Substitutions at an antibody interface with mycoredoxin

A tryptophan directly ahead of a Cys-Pro-Asp-Cys motif marks this site on mycoredoxin from Chloroflexota, beside a helix rich in arginine and lysine. The binder is an antibody Fv, numbered sequentially along each chain. All structures and binding effects described here are computed, and none is measured.

Target sequence: MKNNITIYGAYWCPDCRRSKRFLSEYQIAYNWIDIEQDDEARAYVEKLNHGKRIIPTITFGDGSFLVEPSNAELAKKLNLATQDAHSFHDVTIIGAGRPG

Starting Fv: VH: EVKLHQSGAELVNPGASVKISCKAPGYTSTKSYMEWVKQRPGHGLEWIGEIQLEKGKINYNEKFKDKATFTADTSSNTAYMQLSSLTSDDSAVYYCAKMSEGYWGQGTTVTVSS VL: DIELTQSPSSMYASLGERVTITCKASQDILNYLNWFQQKPGKSPKTLIYHADKLGDGVPSRFSGSGSGQDYSLIISSLEFEDMGIYYCLQELDTPFTFGGGTKLELK

The predicted pose of the binder on its target:
């Protein structure tokens, strides 16, 4: 199955780096578009988000998109089997508060 | 130019606690994280952890989870780090930083007497 | 944890010389690599963020390059004010980690 995945975001955005890391750890190819350097991409993100510039916005080959998805939502969208913590170190850290 | 302002130097006894403040200008992003960094002479730089002022999300370096406690006051745009059960190994310069924005505090020297 | 190995740990260089400092990561860090300069008694100063983006107010003689696991900081023509210690930092995955530093001294 070919996934034409595009992440629209910005380098300063922590949620953007989380999604890039998740896809890279699963060896899933994606296109990265920095909306601060691309006026057409920024307008497209705003169109998908009813005028709001919300990042990351992640588009898929089937024409769907997710906005600010968690790693679990990405895994579900891509039909990935989510395993224990050592297979998804970032999901464990992001999805659970540490006792402090 | 220093954009983050930290509280002053501390001289403290072993076993005590200290609380370091870090005030950010109101124009800085509340979605980015405030980072805390430890520097000892000859030991380089160590990341202690981070707090996001807007939502209060905290990530600790596991090495420091029983040493450091982060809080924040969003109304004053100030982050705090409390260091507990101080030992001589905690003597260091501590920095706050908004690394994604390139801002660093001036540093706070903590000296734990022997 | 992601390890960063800086090379060299120290070096001497002459004014006007081109200086290159390297930072190797233990895994792909997706260009989430920053460079800082620190002078004695001073706060760190960000030079380069996200591998190759010049920080605000940083002289254009500084540049960054690299991708994947291999990154470099370049000073095209060394000036006296560039003496100090240089660090790399990865911001891909917590705990964020620093390189061991490179002390740059005048030859």
């Amino acid at each position: 199955m070919k996934n034409n995945i595009t992440i629209y975001g910005a380098y300063w955005c922590p949620d953007c780096r989380r999604s890039k890391r998740f896809l890279s750890e699963y060896q899933i190819a994606y296109n990265w578009i920095d909306i601060e350097q691309d006026d057409e991409a920024r307008a497209y993100v705003e169109k998908l988000n009813h005028g709001k510039r919300i990042i990351p916005t992640i588009t898929f080959g089937d024409g769907s998109f997710l906005v600010e998805p968690s790693n679990a939502e990405l895994a579900k969208k891509l039909n990935l089997a989510t395993q224990d913590a050592h297979s998804f170190h970032d999901v464990t850290i992001i999805g659970a508060g540490r006792p402090g | 130019e220093v954009k983050l302002h930290q509280s002053g130097a501390e001289l403290v006894n072993p076993g005590a606690s200290v609380k370091i403040s870090c005030k950010a200008p109101g124009y800085t992003s509340t979605k980015s994280y405030m980072e805390w960094v430890k520097q000892r002479p000859g030991h380089g730089l160590e990341w202690i952890g981070e707090i996001q002022l807007e939502k209060g999300k905290i990530n600790y370096n596991e090495k420091f989870k029983d040493k450091a406690t982060f809080t924040a006051d969003t109304s004053s745009n100030t982050a705090y780090m409390q260091l507990s059960s101080l030992t001589s190994d905690d003597s260091a310069v501590y920095y706050c930083a908004k690394m994604s924005e390139g801002y660093w505090g001036q540093g706070t020297t903590v000296t734990v007497s022997s | 944890d992601i390890e960063l190995t800086q090379s060299p740990s120290s070096m001497y260089a002459s004014l006007g010389e081109r200086v290159t400092i390297t930072c190797k990561a233990s895994q792909d860090i997706l260009n989430y690599l920053n460079w800082f300069q620190q002078k004695p008694g001073k706060s760190p100063k960000t030079l380069i963020y996200h591998a190759d983006k010049l920080g605000d107010g940083v002289p254009s003689r500084f540049s960054g390059s690299g991708s994947g696991q291999d990154y470099s900081l370049i000073i095209s023509s060394l000036e006296f004010e560039d003496m100090g210690i240089y660090y790399c930092l990865q911001e891909l995955d917590t705990p964020f980690t620093f390189g061991g530093g490179t002390k740059l001294e005048l030859k």

In the starting model, light-chain L30, Y32, L92, D93 and F96 cover the target's helical stretch of R17, K20, R21 and S24. Light-chain Y32 and H50 meet target Y11, and heavy-chain Y33 rests on target P14. Each round is compared with the parent sequence, the best design so far.

In round 1, light-chain L30F/L92F is computed to be strongly unfavorable. In the parent, L30 lies against target K20 and S24, and L92 against target R21. The variant cannot be placed reliably on the target. Aromatic rings may be too bulky here, though the two substitutions are not tested separately.

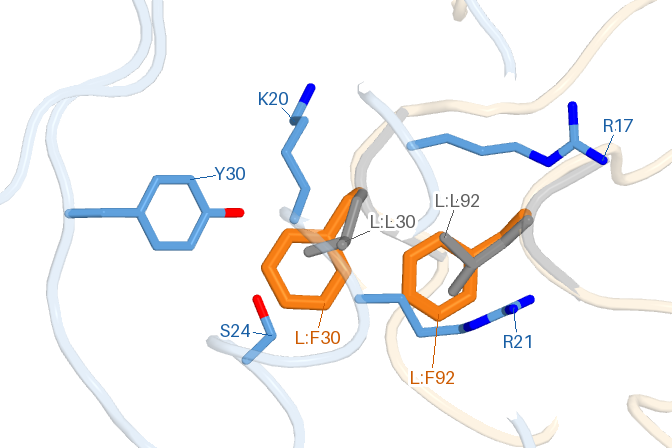
Light-chain L30F/L92F laid onto the parent pose near target K20, R21 and S24, with old side chains gray, new ones orange and target residues blue. The close-ups each come from a single predicted structure, whose polar contacts are dashed; the text goes by what most predictions agree on, which may be fewer bonds.

With light-chain Y32E/D93N in round 2, computed binding goes down sharply. The pair removes the ring that touches target Y11, R17 and K20, along with the charge that forms a salt bridge to target R21. No dependable pose results, suggesting that an acid facing the basic helix does not make up for these losses.

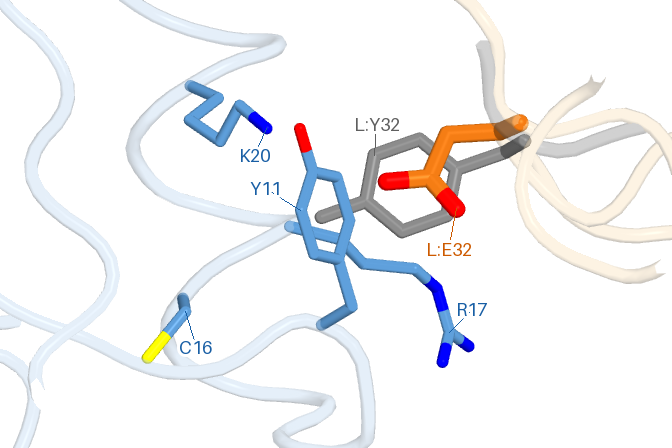
Light-chain Y32E laid onto the parent pose near target Y11, R17 and K20.

Round 3, light-chain L30R/D93G, is predicted to destabilize the complex severely, and the binding geometry is again uncertain. Arginine would put a positive charge beside target K20, while glycine leaves no side chain to meet target R21. Either could contribute.

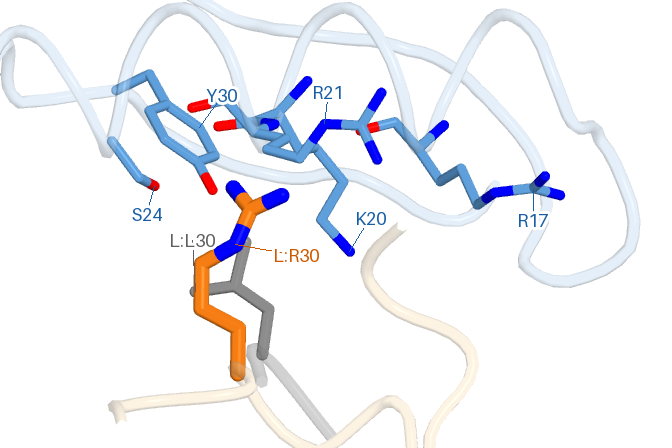
Light-chain L30R laid onto the parent pose near target K20, R21 and S24.

Light-chain Y32P/E91Q, in round 4, is computed to be highly unfavorable and yields no trustworthy pose. E91 hydrogen-bonds to target R17 through the backbone, which glutamine could in principle preserve. Proline removes the tyrosine ring and constrains CDR-L1, making it the likelier cause.

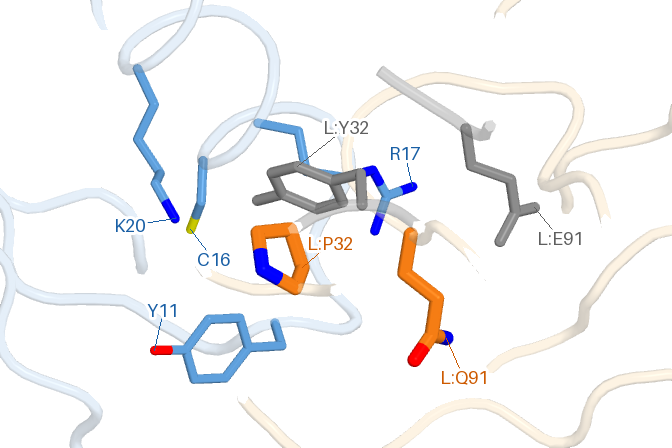
Light-chain Y32P/E91Q with target Y11, R17 and K20.

In round 5, heavy-chain Q52W with light-chain N31D is predicted to stabilize the complex. Q52 in CDR-H2 has no lasting contact, whereas W52 lies against target P14, whose ring suits an aromatic partner. The pose shifts, bringing heavy-chain S32 to target P14, E101 to target W12, and K55 into a salt bridge with target D15. Light-chain 31 stays off the target, so the tryptophan is the more plausible contributor. Both substitutions enter the parent sequence.

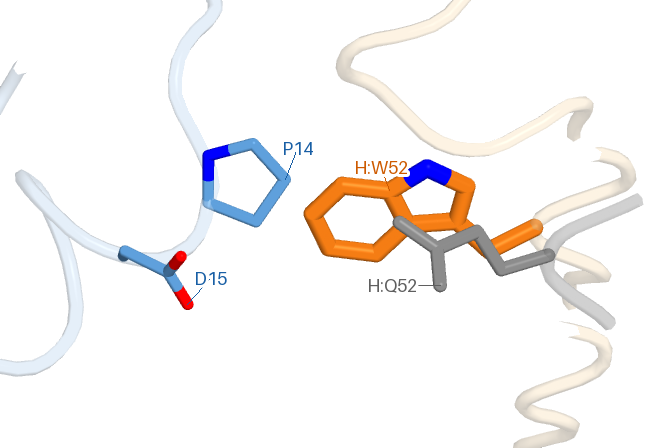
Heavy-chain Q52W with target P14 and D15.

Computed binding goes down in round 6 with light-chain K53F/D93N. K53 only grazes target Q37, while F53 reaches target Y11. N93 stays against target R21 without the salt bridge, and heavy-chain S32 leaves target P14. The new aromatic contact apparently fails to offset these losses.

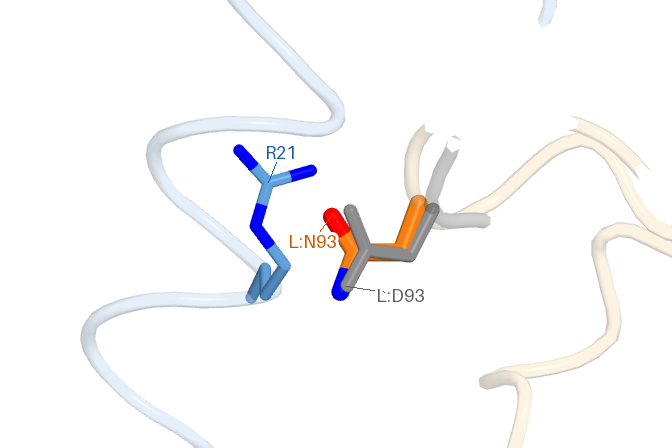
Light-chain D93N with target R21.

Heavy-chain T28I, in round 7, is computed to be favorable and is carried forward. Neither residue at this CDR-H1 position holds a contact with the target. Heavy-chain E101 gains target Y11 and S32 loses target P14, which does not clearly explain the improvement.

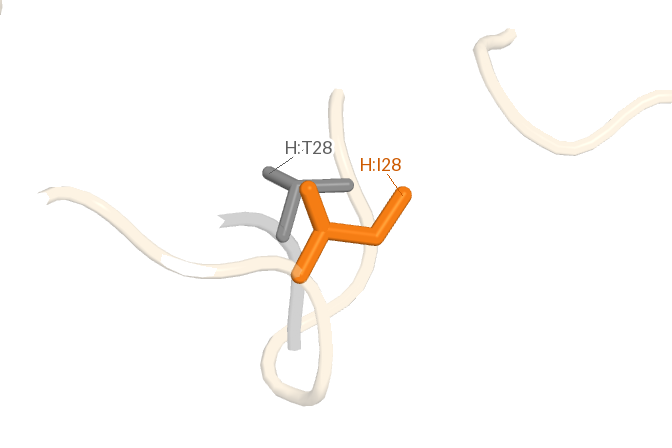
Heavy-chain T28I, with no target residue close enough to be drawn.

Round 8 combines heavy-chain W52E with light-chain K53R/G55M/D93I, and computed binding falls steeply. E52 gives up the contact with target P14. On the light chain, R53 loosens from target Q37, M55 makes no steady contact, and I93 touches target R21 without a salt bridge. In the shifted pose, heavy-chain S32 and S100 reach target W12, but heavy-chain K55 loses target D15 and light-chain L30 trades target K20 for R21. Replacing the tryptophan with an acid near target D15 is a plausible cause, though not an isolated one.

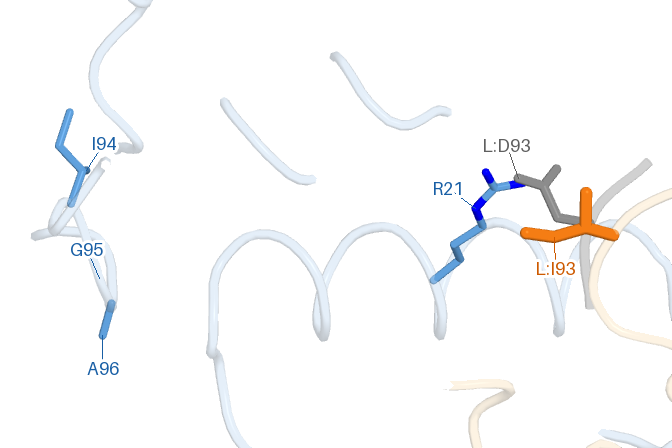
Light-chain D93I with target R21.

In round 9, heavy-chain N59D with light-chain Y32S is predicted to be strongly destabilizing, leaving no reliable pose. N59 has no steady target contact, whereas Y32 now lies along target R17 and K20 and hydrogen-bonds to the latter. Serine keeps a hydroxyl but lacks the ring and its reach, which probably accounts for the loss.

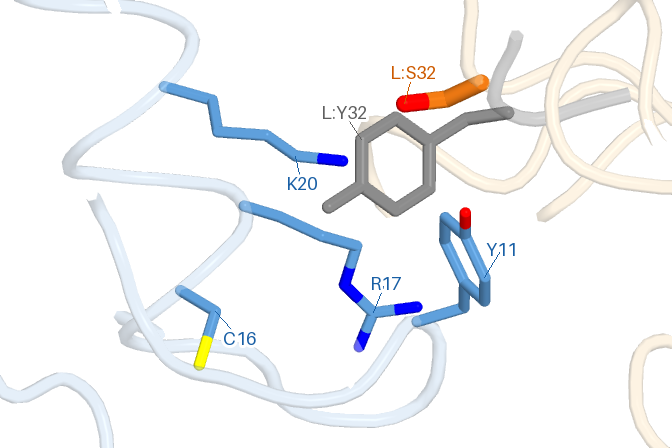
Light-chain Y32S with target Y11, R17 and K20.

Heavy-chain E101Q leaves computed binding essentially unchanged in round 10, and the parent sequence stands. E101 in CDR-H3 touches target Y11 and W12, while Q101 retains only W12. The negative charge appears dispensable against this aromatic surface.

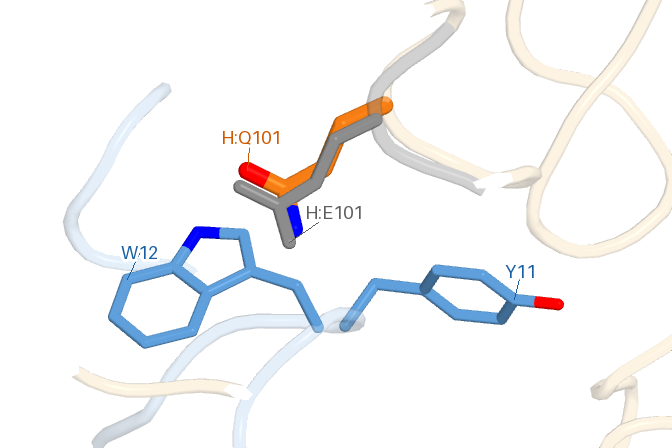
Heavy-chain E101Q with target Y11 and W12.

Round 11, heavy-chain K57Q with light-chain L30F/K53R/D93N, is computed to be very unfavorable. K57 is off the interface, but the light-chain substitutions alter the partners of target K20, S24, Q37 and R21. The pose is unresolved, as with L30F in round 1, consistent with a poor fit for that ring without proving it.

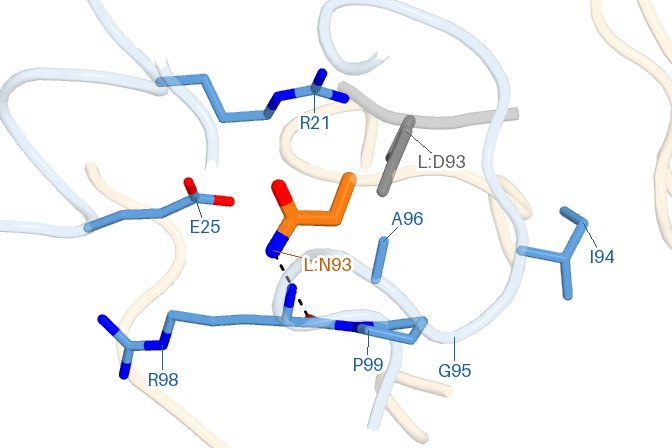
Light-chain D93N with target R21 and E25.

For light-chain L92Q in round 12, computed binding goes down by a wide margin. Both leucine and glutamine lie against target R21 and hydrogen-bond to it through the backbone, and light-chain L30 gains a contact with that arginine. These contacts do not explain the drop. Leucine may simply cover the nonpolar stem of the arginine better.

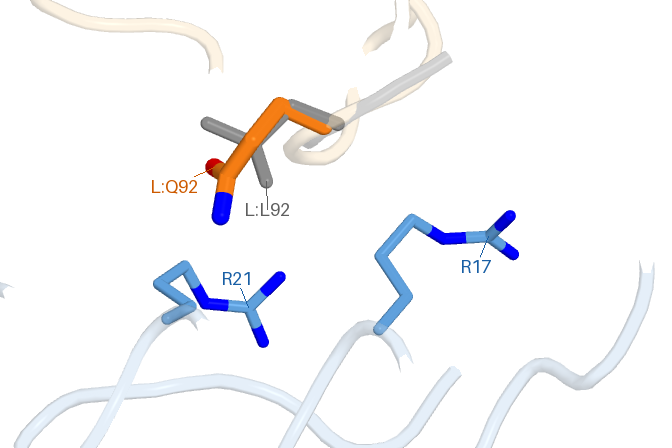
Light-chain L92Q with target R17 and R21.

In round 13, heavy-chain Y33T/E101Q with light-chain G55L/D93I is predicted to stabilize the complex, and becomes the parent sequence. T33 keeps the contact with target P14, Q101 only brushes target W12 and E36, and L55 stays clear. I93 meets target R21 without a salt bridge, so that charge pair is not essential. The pose shifts: heavy-chain W52 extends onto target W12 and C13, and S32 reaches W12. Heavy-chain K31 loses target W12, heavy-chain K55 loses target D15, and light-chain K53 loses target Q37. The smaller threonine may make room for W52, but no single substitution can be credited.

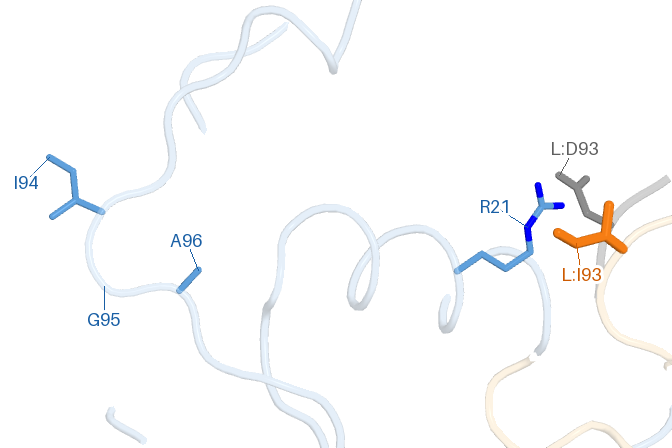
Light-chain D93I with target R21.

Heavy-chain T33V/K55R with light-chain L30Q/L92E, in round 14, is computed to be markedly unfavorable. V33 adds target W12 to its P14 contact, and R55 keeps the salt bridge that K55 now forms with target E68. Q30 exchanges packing along target K20, R21 and S24 for hydrogen bonds to S24 and Y30, while E92 forms a salt bridge with R21. Heavy-chain K31 also approaches the like charge of target R53. As in round 12, polar contacts seem a poor replacement for leucine packing.

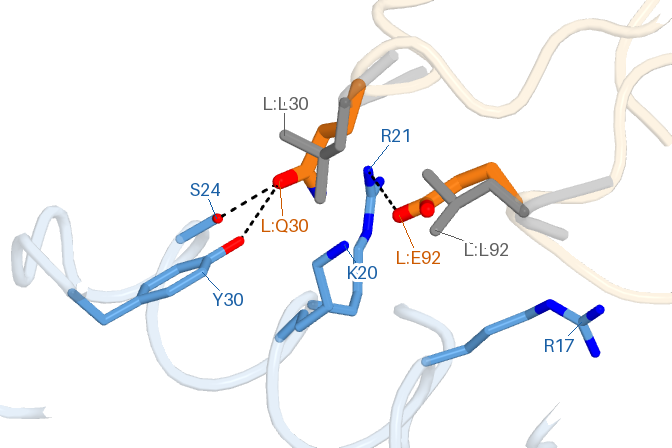
Light-chain L30Q/L92E with target K20, R21, S24 and Y30.

Computed binding goes down with heavy-chain T33F/W52Q in round 15. F33 still touches target P14, but Q52 abandons the stretch from target W12 to D15 that W52 covers, and the bridge from heavy-chain K55 to target E68 disappears. New contacts from heavy-chain K31 to target W12, and from light-chain E91 and L92 to target Y11 and R17, apparently do not compensate.

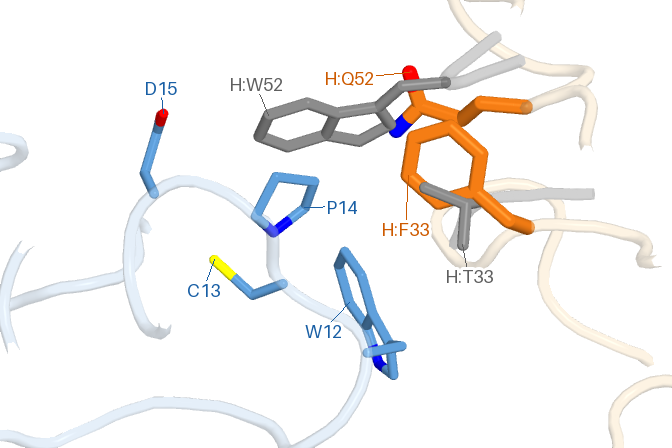
Heavy-chain T33F/W52Q with target W12, C13, P14 and D15.

The best design is that of round 13, carrying heavy-chain T28I/Y33T/Q52W/E101Q and light-chain N31D/G55L/D93I. Its predicted binding is far better than that of the starting Fv, and its interface is modelled with confidence.

Final Fv: VH: EVKLHQSGAELVNPGASVKISCKAPGYISTKSTMEWVKQRPGHGLEWIGEIWLEKGKINYNEKFKDKATFTADTSSNTAYMQLSSLTSDDSAVYYCAKMSQGYWGQGTTVTVSS VL: DIELTQSPSSMYASLGERVTITCKASQDILDYLNWFQQKPGKSPKTLIYHADKLLDGVPSRFSGSGSGQDYSLIISSLEFEDMGIYYCLQELITPFTFGGGTKLELK

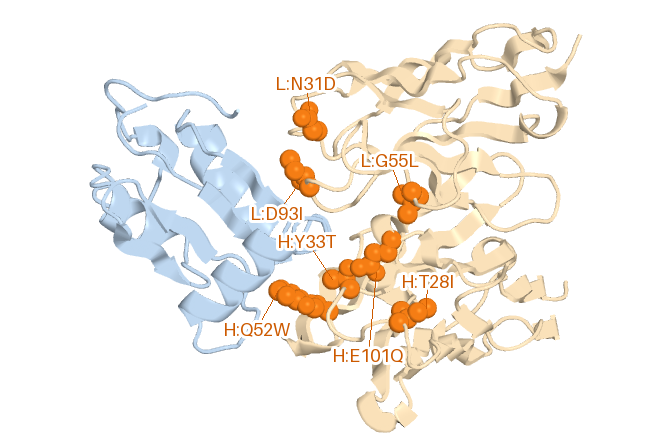
The final complex, with the target pale blue, the binder pale orange and side chains that differ from the start as orange spheres.

The predictions favor tryptophan at heavy-chain 52 over target W12 to D15, alongside a compact T33 on target P14 and a basic residue at heavy-chain 55 near target E68. Target Y11 is enclosed by light-chain Y32, L33, N34, Y49 and H50 and heavy-chain S100. On the basic helix, they favor tyrosine at light-chain 32 and leucines at 30 and 92, with F96 against target R17 and isoleucine tolerated at 93. They disfavor variants that lose heavy-chain W52 or light-chain Y32, or that make either leucine aromatic, polar or charged, although most of this evidence comes from combined substitutions. Despite its positive charge, this helix appears to reward nonpolar packing along its side chains more than added salt bridges.